Minibinder design against a dirigent protein

The target is a dirigent protein, or possibly one domain of it, from the plant group Petrosaviidae. Its binding site consists of an exposed strand, the neighbouring loops and a short helix.

Target sequence: MVKPLPLLLLLLTINTTTSSSSSSSSSSSSEKLKRVKNKKLTHFTEYWHDIVSGPNPSGAMVAQAPTTNTSTTSFGLVRIIDNPLTKGPTMSSDLLGRAQGFYAFTSLESVGLFMAMNFIFTSGKYNGSTVTILGRDEIFTDVREMPVIGGSGLFRWAQGYAQARTSIVNMTTHDAVVKYDVHVMHY

Starting binder, 69 residues: MPLTIKQKSRRMMYQMYKRVKKNNDGDDDELLEIVEDAMERDDVTITLKFDDDGKAIEVIIEDDDDDDD

Structure prediction before any mutation:
């Protein structure tokens, strides 16, 4: 049983014990002390499409090791991505943004990725903002958790985690649709 | 000699299959048999769909032949 409440409980405790002091008087410019606002916890879900095959792939292999072609884990392969993020699991659903970055196969003994990417929102209330995901993705495990290490725009100061679950995989082409549940703490 | 693209796909596919078999815990023997049989062929493409619990709920098998008219 996963116990997701520790972070939420901490946030609730902070919110309930924070006095509603609505005015810190702003002082002169030499005393420009700003209050840190209460953080909020935002959860969003997006479907990430890694289009490997076909005439219009969403990424490109840019490097491999001399031994990658004989490796059972594809160790050393690096792929640049510009993957669509959609509201539902099909490409016909609303486009919410793009995941741009790269992943590398960095495990000798398992099929595991080092994932470095920005989720870039191109529509909706987060349009123009980003979150940054940097983490380890063992792609044949059920839920893969990766840190959210920051963001931009509405997500400035963001920290949190992303959980990836494979929704659809083509076992021959490696085209994949991955459901991302992202939890960010931000102002 | 380097592995072919199909040989690499089969090894990665087998890793995914073993994880799915564990997650389905024998609940869908027909689906797993279909996947097992298809994995022995080199002329098909296999697509798997999963629910939020990581259980495989659909398998799609397509022939690789472009023209069987």
């Amino acid at each position: 049983m996963v116990k997701p409440l520790p972070l939420l409980l901490l946030l609730l405790t902070i919110n309930t014990t924070t006095s509603s002091s609505s005015s810190s008087s702003s002082s002169s410019s030499s005393e420009k002390l700003k209050r840190v606002k209460n953080k909020k916890l935002t959860h969003f879900t997006e479907y990430w499409h890694d289009i490997v095959s076909g005439p219009n792939p969403s990424g490109a292999m840019v490097a491999q090791a001399p031994t990658t072609n004989t490796s059972t884990t594809s160790f050393g392969l690096v792929r640049i991505i510009d993957n669509p993020l959609t509201k539902g699991p099909t490409m016909s659903s609303d486009l919410l943004g793009r995941a741009q970055g790269f992943y590398a196969f960095t495990s000798l003994e398992s099929v595991g990725l080092f994932m470095a990417m920005n989720f870039i929102f191109t529509s909706g209330k987060y349009n123009g903002s980003t979150v940054t995901i940097l983490g380890r993705d063992e792609i044949f495990t059920d839920v893969r958790e990766m840190p959210v290490i920051g963001g931009s725009g509405l997500f400035r100061w963001a920290q949190g985690y992303a959980q990836a679950r494979t929704s659809i995989v083509n076992m021959t082409t490696h085209d994949a649709v991955v459901k991302y549940d992202v939890h960010v703490m931000h102002y | 000699m380097p592995l072919t693209i199909k040989q690499k796909s089969r090894r990665m596919m087998y890793q995914m299959y073993k994880r799915v078999k564990k997650n389905n815990d024998g609940d869908d023997d027909e689906l797993l048999e279909i996947v097992e049989d298809a994995m022995e062929r080199d002329d098909v493409t296999i697509t798997l769909k999963f629910d939020d619990d990581g259980k495989a709920i659909e398998v799609i098998i397509e022939d690789d032949d472009d023209d069987d008219d």

At the start, binder Ile46, Leu48 and Phe50 pair through their backbones with target Met171, Val169 and Ser167. The binder's first helix lies across target Phe140 and Met171, and its N-terminal loop meets target Asn69. All structures and changes in binding described here come from computation, not measurement. Each step edits the parent sequence, meaning the best design so far, and is compared with it.

1. Binder Pro2 to Val and Arg19 to Tyr replace residues resting on target Asn69 and Phe140, respectively. Predicted binding is greatly reduced, and the parent sequence stays. The variant cannot be placed reliably on the target, so contacts do not reveal which edit is responsible.

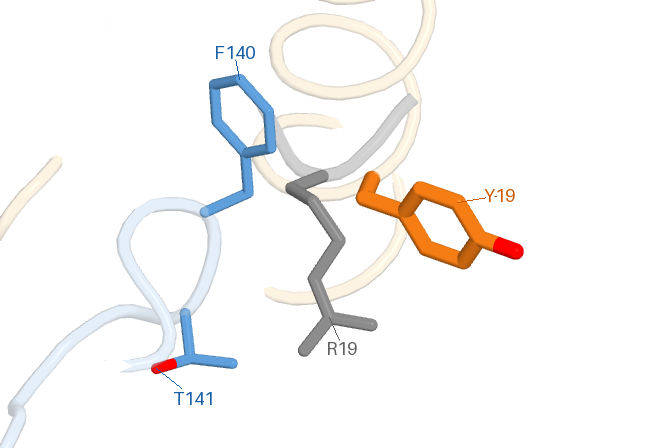
Arg19 to Tyr, overlaid on the parent pose near target Phe140 and Thr141, with the old side chain gray, the new one orange and target residues blue. In every panel, a dashed line is a polar contact in that particular model; the discussion ignores those that don't recur across predictions.

2. Leu3 to Ile changes a residue that pairs with the backbone of target Asn69 and touches Thr70, while Met16 to Lys changes one lying against target Phe140 and Met171. The variant ranks worse and is dropped. The binder shifts, Ile3 has no lasting contact, and Lys16 keeps only Phe140. A charge probably suits this hydrophobic patch poorly, though the loop edit may contribute.

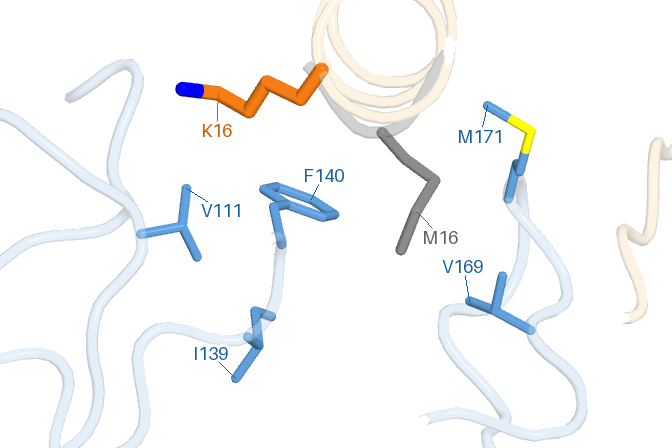
Met16 to Lys, with target Phe140, Val169 and Met171.

3. The edits are Lys8 to Arg and Gln15 to Glu. Lys8 hydrogen-bonds to target Asn69, and Gln15 touches target Phe140. Predicted binding is improved, and both edits enter the parent sequence. Arg8 bonds to the backbone of target Thr68 and Ser71, Glu15 stays on Phe140, and binder Arg11 gains bonds to target Thr72 and Glu109. Arginine's several hydrogen-bond donors may suit exposed backbone carbonyls, but neither edit is tested alone.

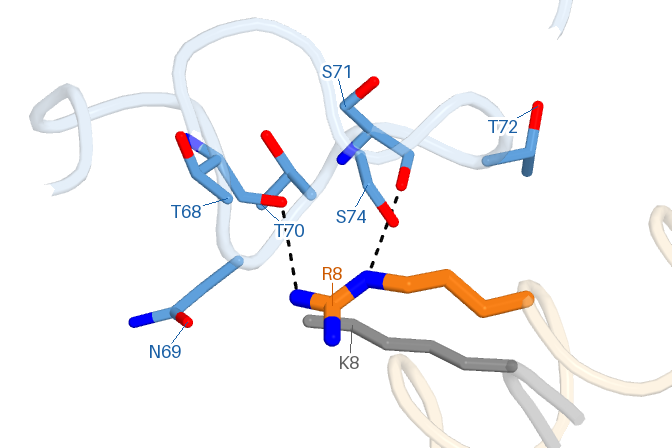
Lys8 to Arg, with target Thr68, Asn69, Ser71 and Thr72.

4. This step combines Thr4 to Ser, Arg11 to Ser and Arg19 to Met. In the parent sequence, Thr4 bonds to target Asn69, Arg11 bonds to target Thr72 and Glu109, and Arg19 forms a salt bridge with target Asp142 close to Arg144. Predicted binding is essentially unchanged, so the edits are not kept. Ser4 loses steady contact, Ser11 retains Thr72, and Met19 lies on target Phe140 and Thr141. New packing and relief of charge repulsion may offset the lost polar contacts.

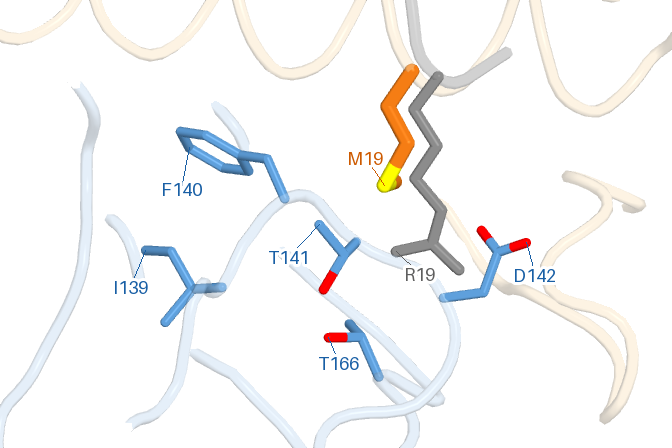
Arg19 to Met, with target Phe140, Thr141 and Asp142.

5. Phe50 to Gln alters a strand residue that touches target Thr166 and pairs with Ser167, and Asp52 to Ile replaces the salt-bridge partner of target Lys179. The result is a far poorer predicted binder, with no dependable placement, and is discarded. Losing the ring, the charge or both may loosen this end of the strand.

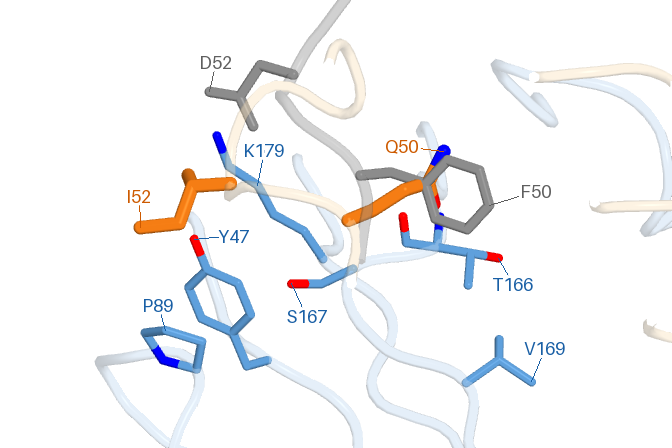
Phe50 to Gln and Asp52 to Ile, with target Thr166, Ser167, Val169 and Lys179.

6. Arg19 to Glu reverses the charge facing target Asp142, and Phe50 to Tyr adds a hydroxyl to the ring on target Thr166. The pair is predicted to diminish binding and is not kept. Tyr50 preserves the strand pairing and touches target Val169, while Glu19 rests on target Phe140 without the salt bridge. An acid near Asp142 may be unfavorable, as may partial burial of the hydroxyl.

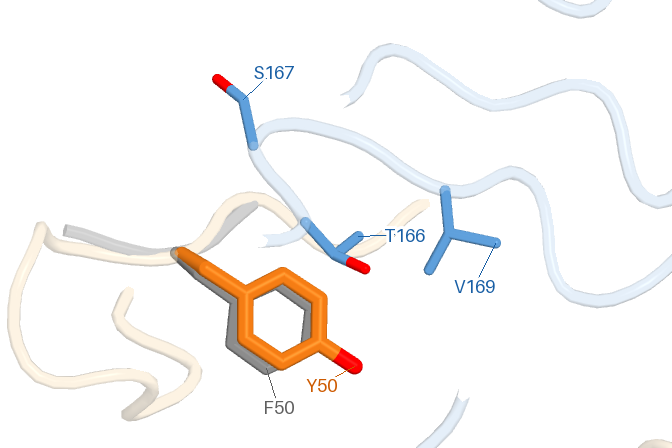
Phe50 to Tyr, with target Thr166, Ser167 and Val169.

7. Met12 to Asn, Glu15 to Phe and Phe50 to Gln come together. Met12 touches target Val111 and Phe140, Glu15 also touches Phe140, and Phe50 sits at target Thr166 and Ser167. This variant ranks far worse and is set aside. Its bound position is uncertain, but making two hydrophobic contact residues polar is a plausible cause.

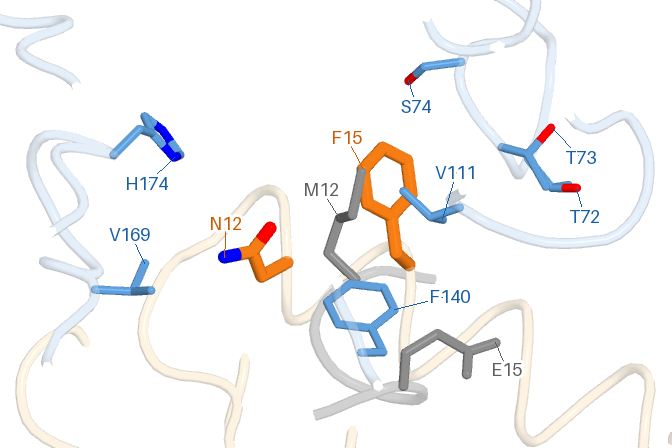
Met12 to Asn and Glu15 to Phe, with target Val111, Phe140 and His174.

8. Thr4 to Leu replaces a residue bonded to the backbone of target Asn69, and Glu15 to Tyr replaces one beside target Phe140. Predicted binding is reduced, leaving the parent sequence in place. Tyr15 reaches target Val111 as well as Phe140, but Leu4 makes no steady contact, and binder Arg8 and Arg11 lose hydrogen bonds. The added packing apparently does not repay those losses.

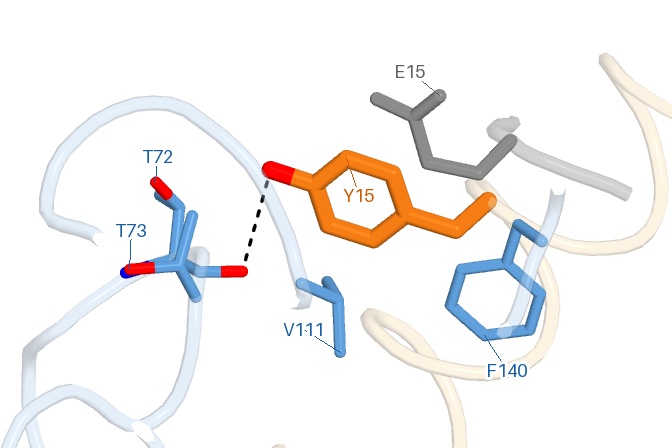
Glu15 to Tyr, with target Thr72, Val111 and Phe140.

9. The edits are Arg8 to Ala, Arg11 to Leu and Met13 to Leu. Between them the arginines bond to target Thr68, Ser71, Thr72 and Glu109, while Met13 touches target Met171. The variant is a poorer predicted binder and is dropped. Leu11 still touches Thr72 and Leu13 still touches Met171, but Ala8 falls out of contact. The missing arginine contacts are the likeliest explanation.

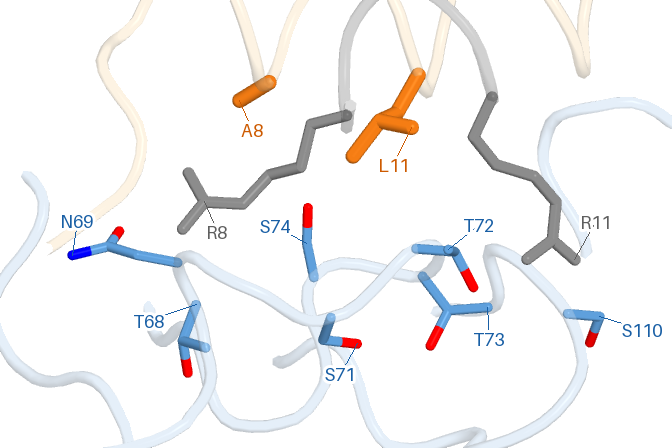
Arg8 to Ala and Arg11 to Leu, with target Thr68, Ser71 and Thr72.

10. Leu48 to Lys and Phe50 to Ser change paired strand residues whose side chains rest on target Met171 and Thr166. Predicted binding is sharply reduced, and neither edit is kept. No reliable complex emerges. Both new residues can still form backbone bonds, which suggests that pairing also needs hydrophobic side chains, for the interface or the binder's own fold.

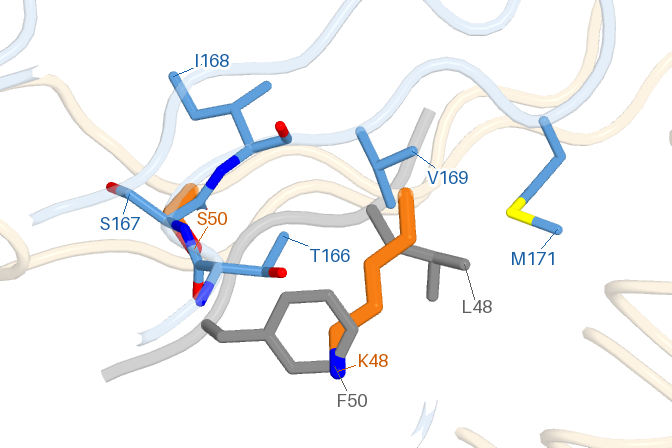
Leu48 to Lys and Phe50 to Ser, overlaid on the parent pose beside target Thr166, Val169 and Met171.

11. Arg8 to Gln shortens the side chain bonded to target Thr68 and Ser71, and Phe50 to Ala removes the ring from target Thr166. The design ranks far worse, so the parent sequence stands. It has no trustworthy docked position. Loss of the ring, shared with steps 5, 7 and 10, is a likely contributor.

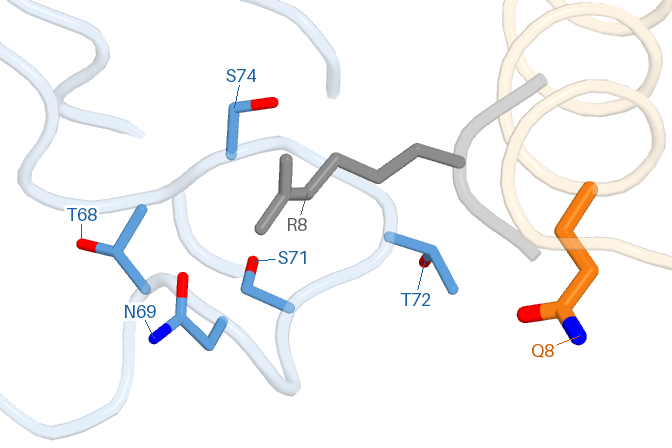
Arg8 to Gln, overlaid on the parent pose near target Thr68, Asn69 and Ser71.

12. Met13 to Gln and Lys49 to Val alter residues touching target Met171 and Ile168, respectively. Predicted binding stays about the same, and the parent sequence is retained. Both contacts survive, and Gln13 adds a hydrogen bond to target Thr172, while binder Arg8 loses its bonds to the target backbone. The two positions seem tolerant, although gains and losses may cancel.

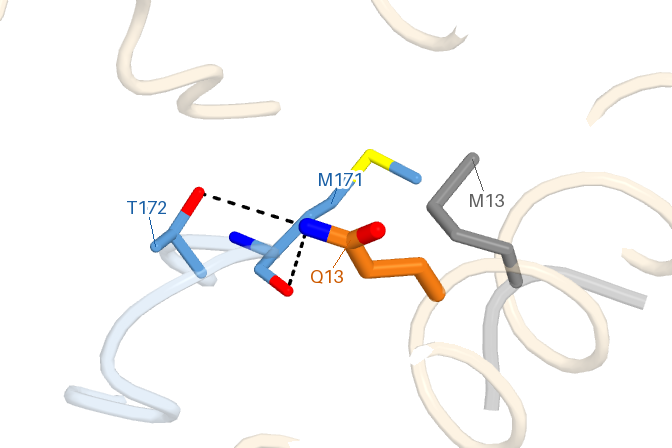
Met13 to Gln, with target Met171 and Thr172.

13. This step makes Thr47 to Gln, Leu48 to Pro and Phe50 to Leu. Thr47 only grazes target Ile168, Val169 and Asn170, while Leu48 and Phe50 pair with target Val169 and Ser167. The edits are predicted to diminish binding greatly and are discarded. The variant's placement is unresolved. Proline lacks the backbone NH used in strand pairing, and leucine may be an inadequate substitute for the ring.

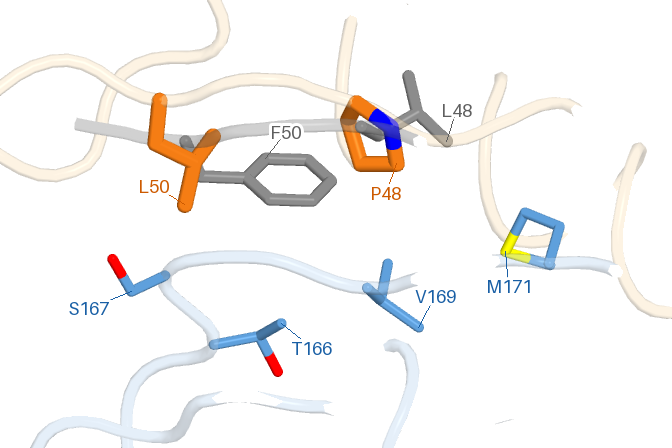
Leu48 to Pro and Phe50 to Leu, overlaid on the parent pose beside target Ser167, Val169 and Met171.

14. Ile46 to Tyr changes the backbone partner of target Met171, and Thr47 to Tyr enlarges a residue that brushes target Asn170 and its neighbours. The variant ranks worse and is not carried forward. Tyr46 keeps the pairing and leans on Met171, and Tyr47 hydrogen-bonds to Asn170. Binder Arg8 loses its bond to target Ser71, but the contacts do not clearly explain the result.

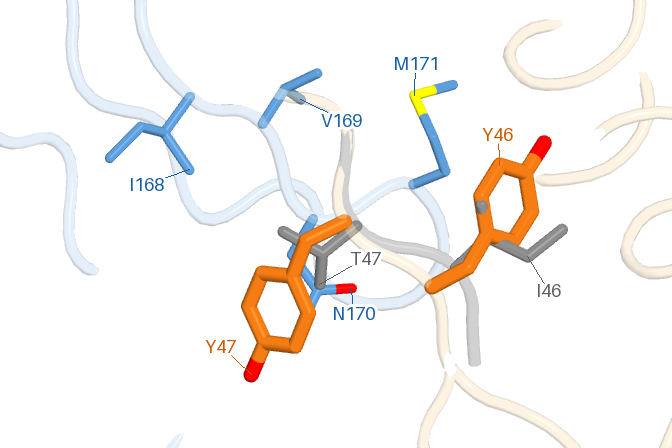
Ile46 to Tyr and Thr47 to Tyr, with target Ile168, Asn170 and Met171.

15. Arg19 to Trp replaces the charge near target Asp142 and Arg144, and Thr47 to Ile changes the light contact with the target strand. Together they are predicted to boost binding, and both join the parent sequence. Trp19 covers target Phe140 and Thr141 and hydrogen-bonds to Asp142, while Ile47 rests on target Asn170. The indole may help by combining packing with a donor, and isoleucine suits strands, so the credit cannot be divided.

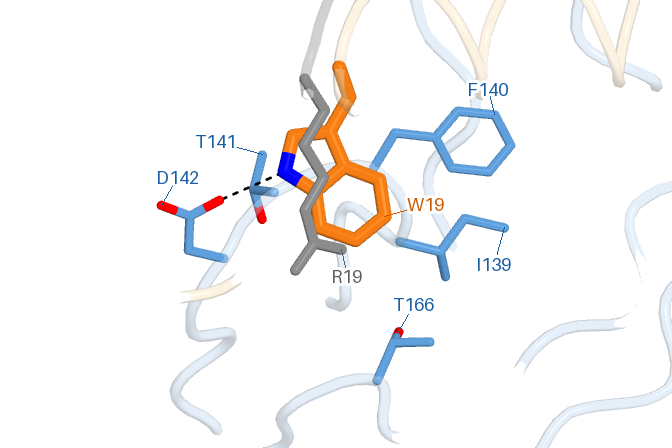
Arg19 to Trp, with target Phe140, Thr141 and Asp142.

16. Trp19 to Phe changes the ring that touches target Phe140 and Thr141 and bonds to Asp142, and Lys49 to Met changes the contact with target Ile168. Predicted binding is reduced, and the edits are dropped. Both new residues keep their neighbours, but Phe19 cannot make the hydrogen bond. That is the likelier cause, since binder position 49 appears to accept valine in step 12.

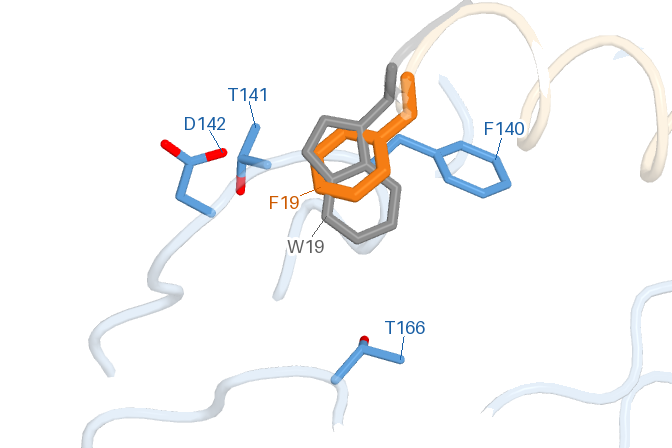
Trp19 to Phe, with target Phe140, Thr141 and Asp142.

17. The edits are Arg11 to Ile, Met16 to Tyr and Lys22 to Arg. Arg11 now only touches target Thr72, Met16 lies on target Phe140, Val169 and Met171, and Lys22 has no lasting contact. The variant is a better predicted binder and becomes the parent sequence. Ile11 and Tyr16 keep the same partners, while Arg22 bonds to the Phe140 backbone and forms a salt bridge with target Asp142. These polar contacts and fuller coverage by the tyrosine ring may both contribute.

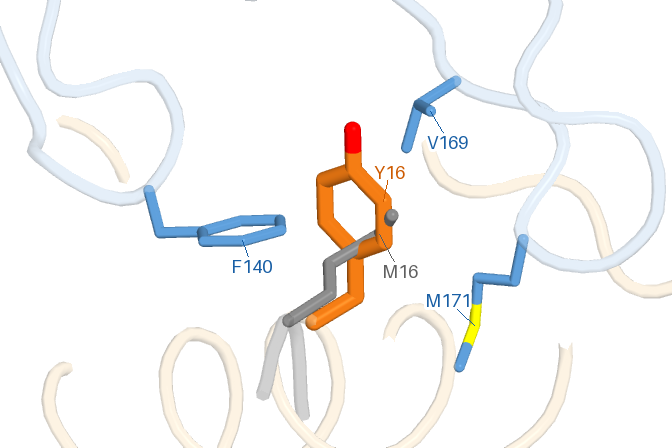
Met16 to Tyr, with target Phe140, Val169 and Met171.

The design from step 17 is the best overall and ranks far better than the start in predicted binding, with a confidently modelled interface. It carries Lys8 to Arg, Arg11 to Ile, Gln15 to Glu, Met16 to Tyr, Arg19 to Trp, Lys22 to Arg and Thr47 to Ile.

Final sequence: MPLTIKQRSRIMMYEYYKWVKRNNDGDDDELLEIVEDAMERDDVTIILKFDDDGKAIEVIIEDDDDDDD

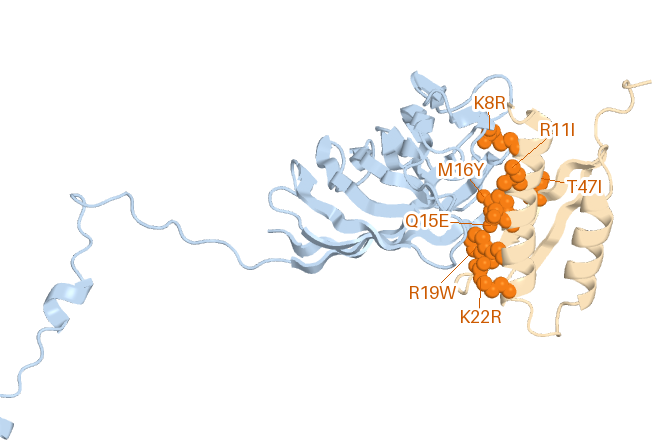
The final complex, with the target pale blue, the binder pale orange and side chains that differ from the start as orange spheres.

The predictions favor a binder strand paired with target Ser167, Val169 and Met171 through Phe50, Leu48 and Ile46, with Asp52 beside target Lys179. On the binder helix, they favor large, mostly nonpolar side chains at positions 12 and 16, covering target Phe140 and its neighbours. Binder Trp19 supplies both packing and a hydrogen bond to target Asp142, Arg22 supplies a complementary charge, and Arg8 engages the target backbone around Thr68 and Ser71. Binder positions 11, 13 and 49 appear more permissive.

The predictions disfavor replacing binder Phe50, especially with anything nonaromatic. They also argue against proline or lysine at binder position 48, asparagine at 12, lysine at 16, tyrosines at both 46 and 47, and treating other aromatics as equivalent to Trp19. Because every step combines edits, these preferences for single positions remain inferences.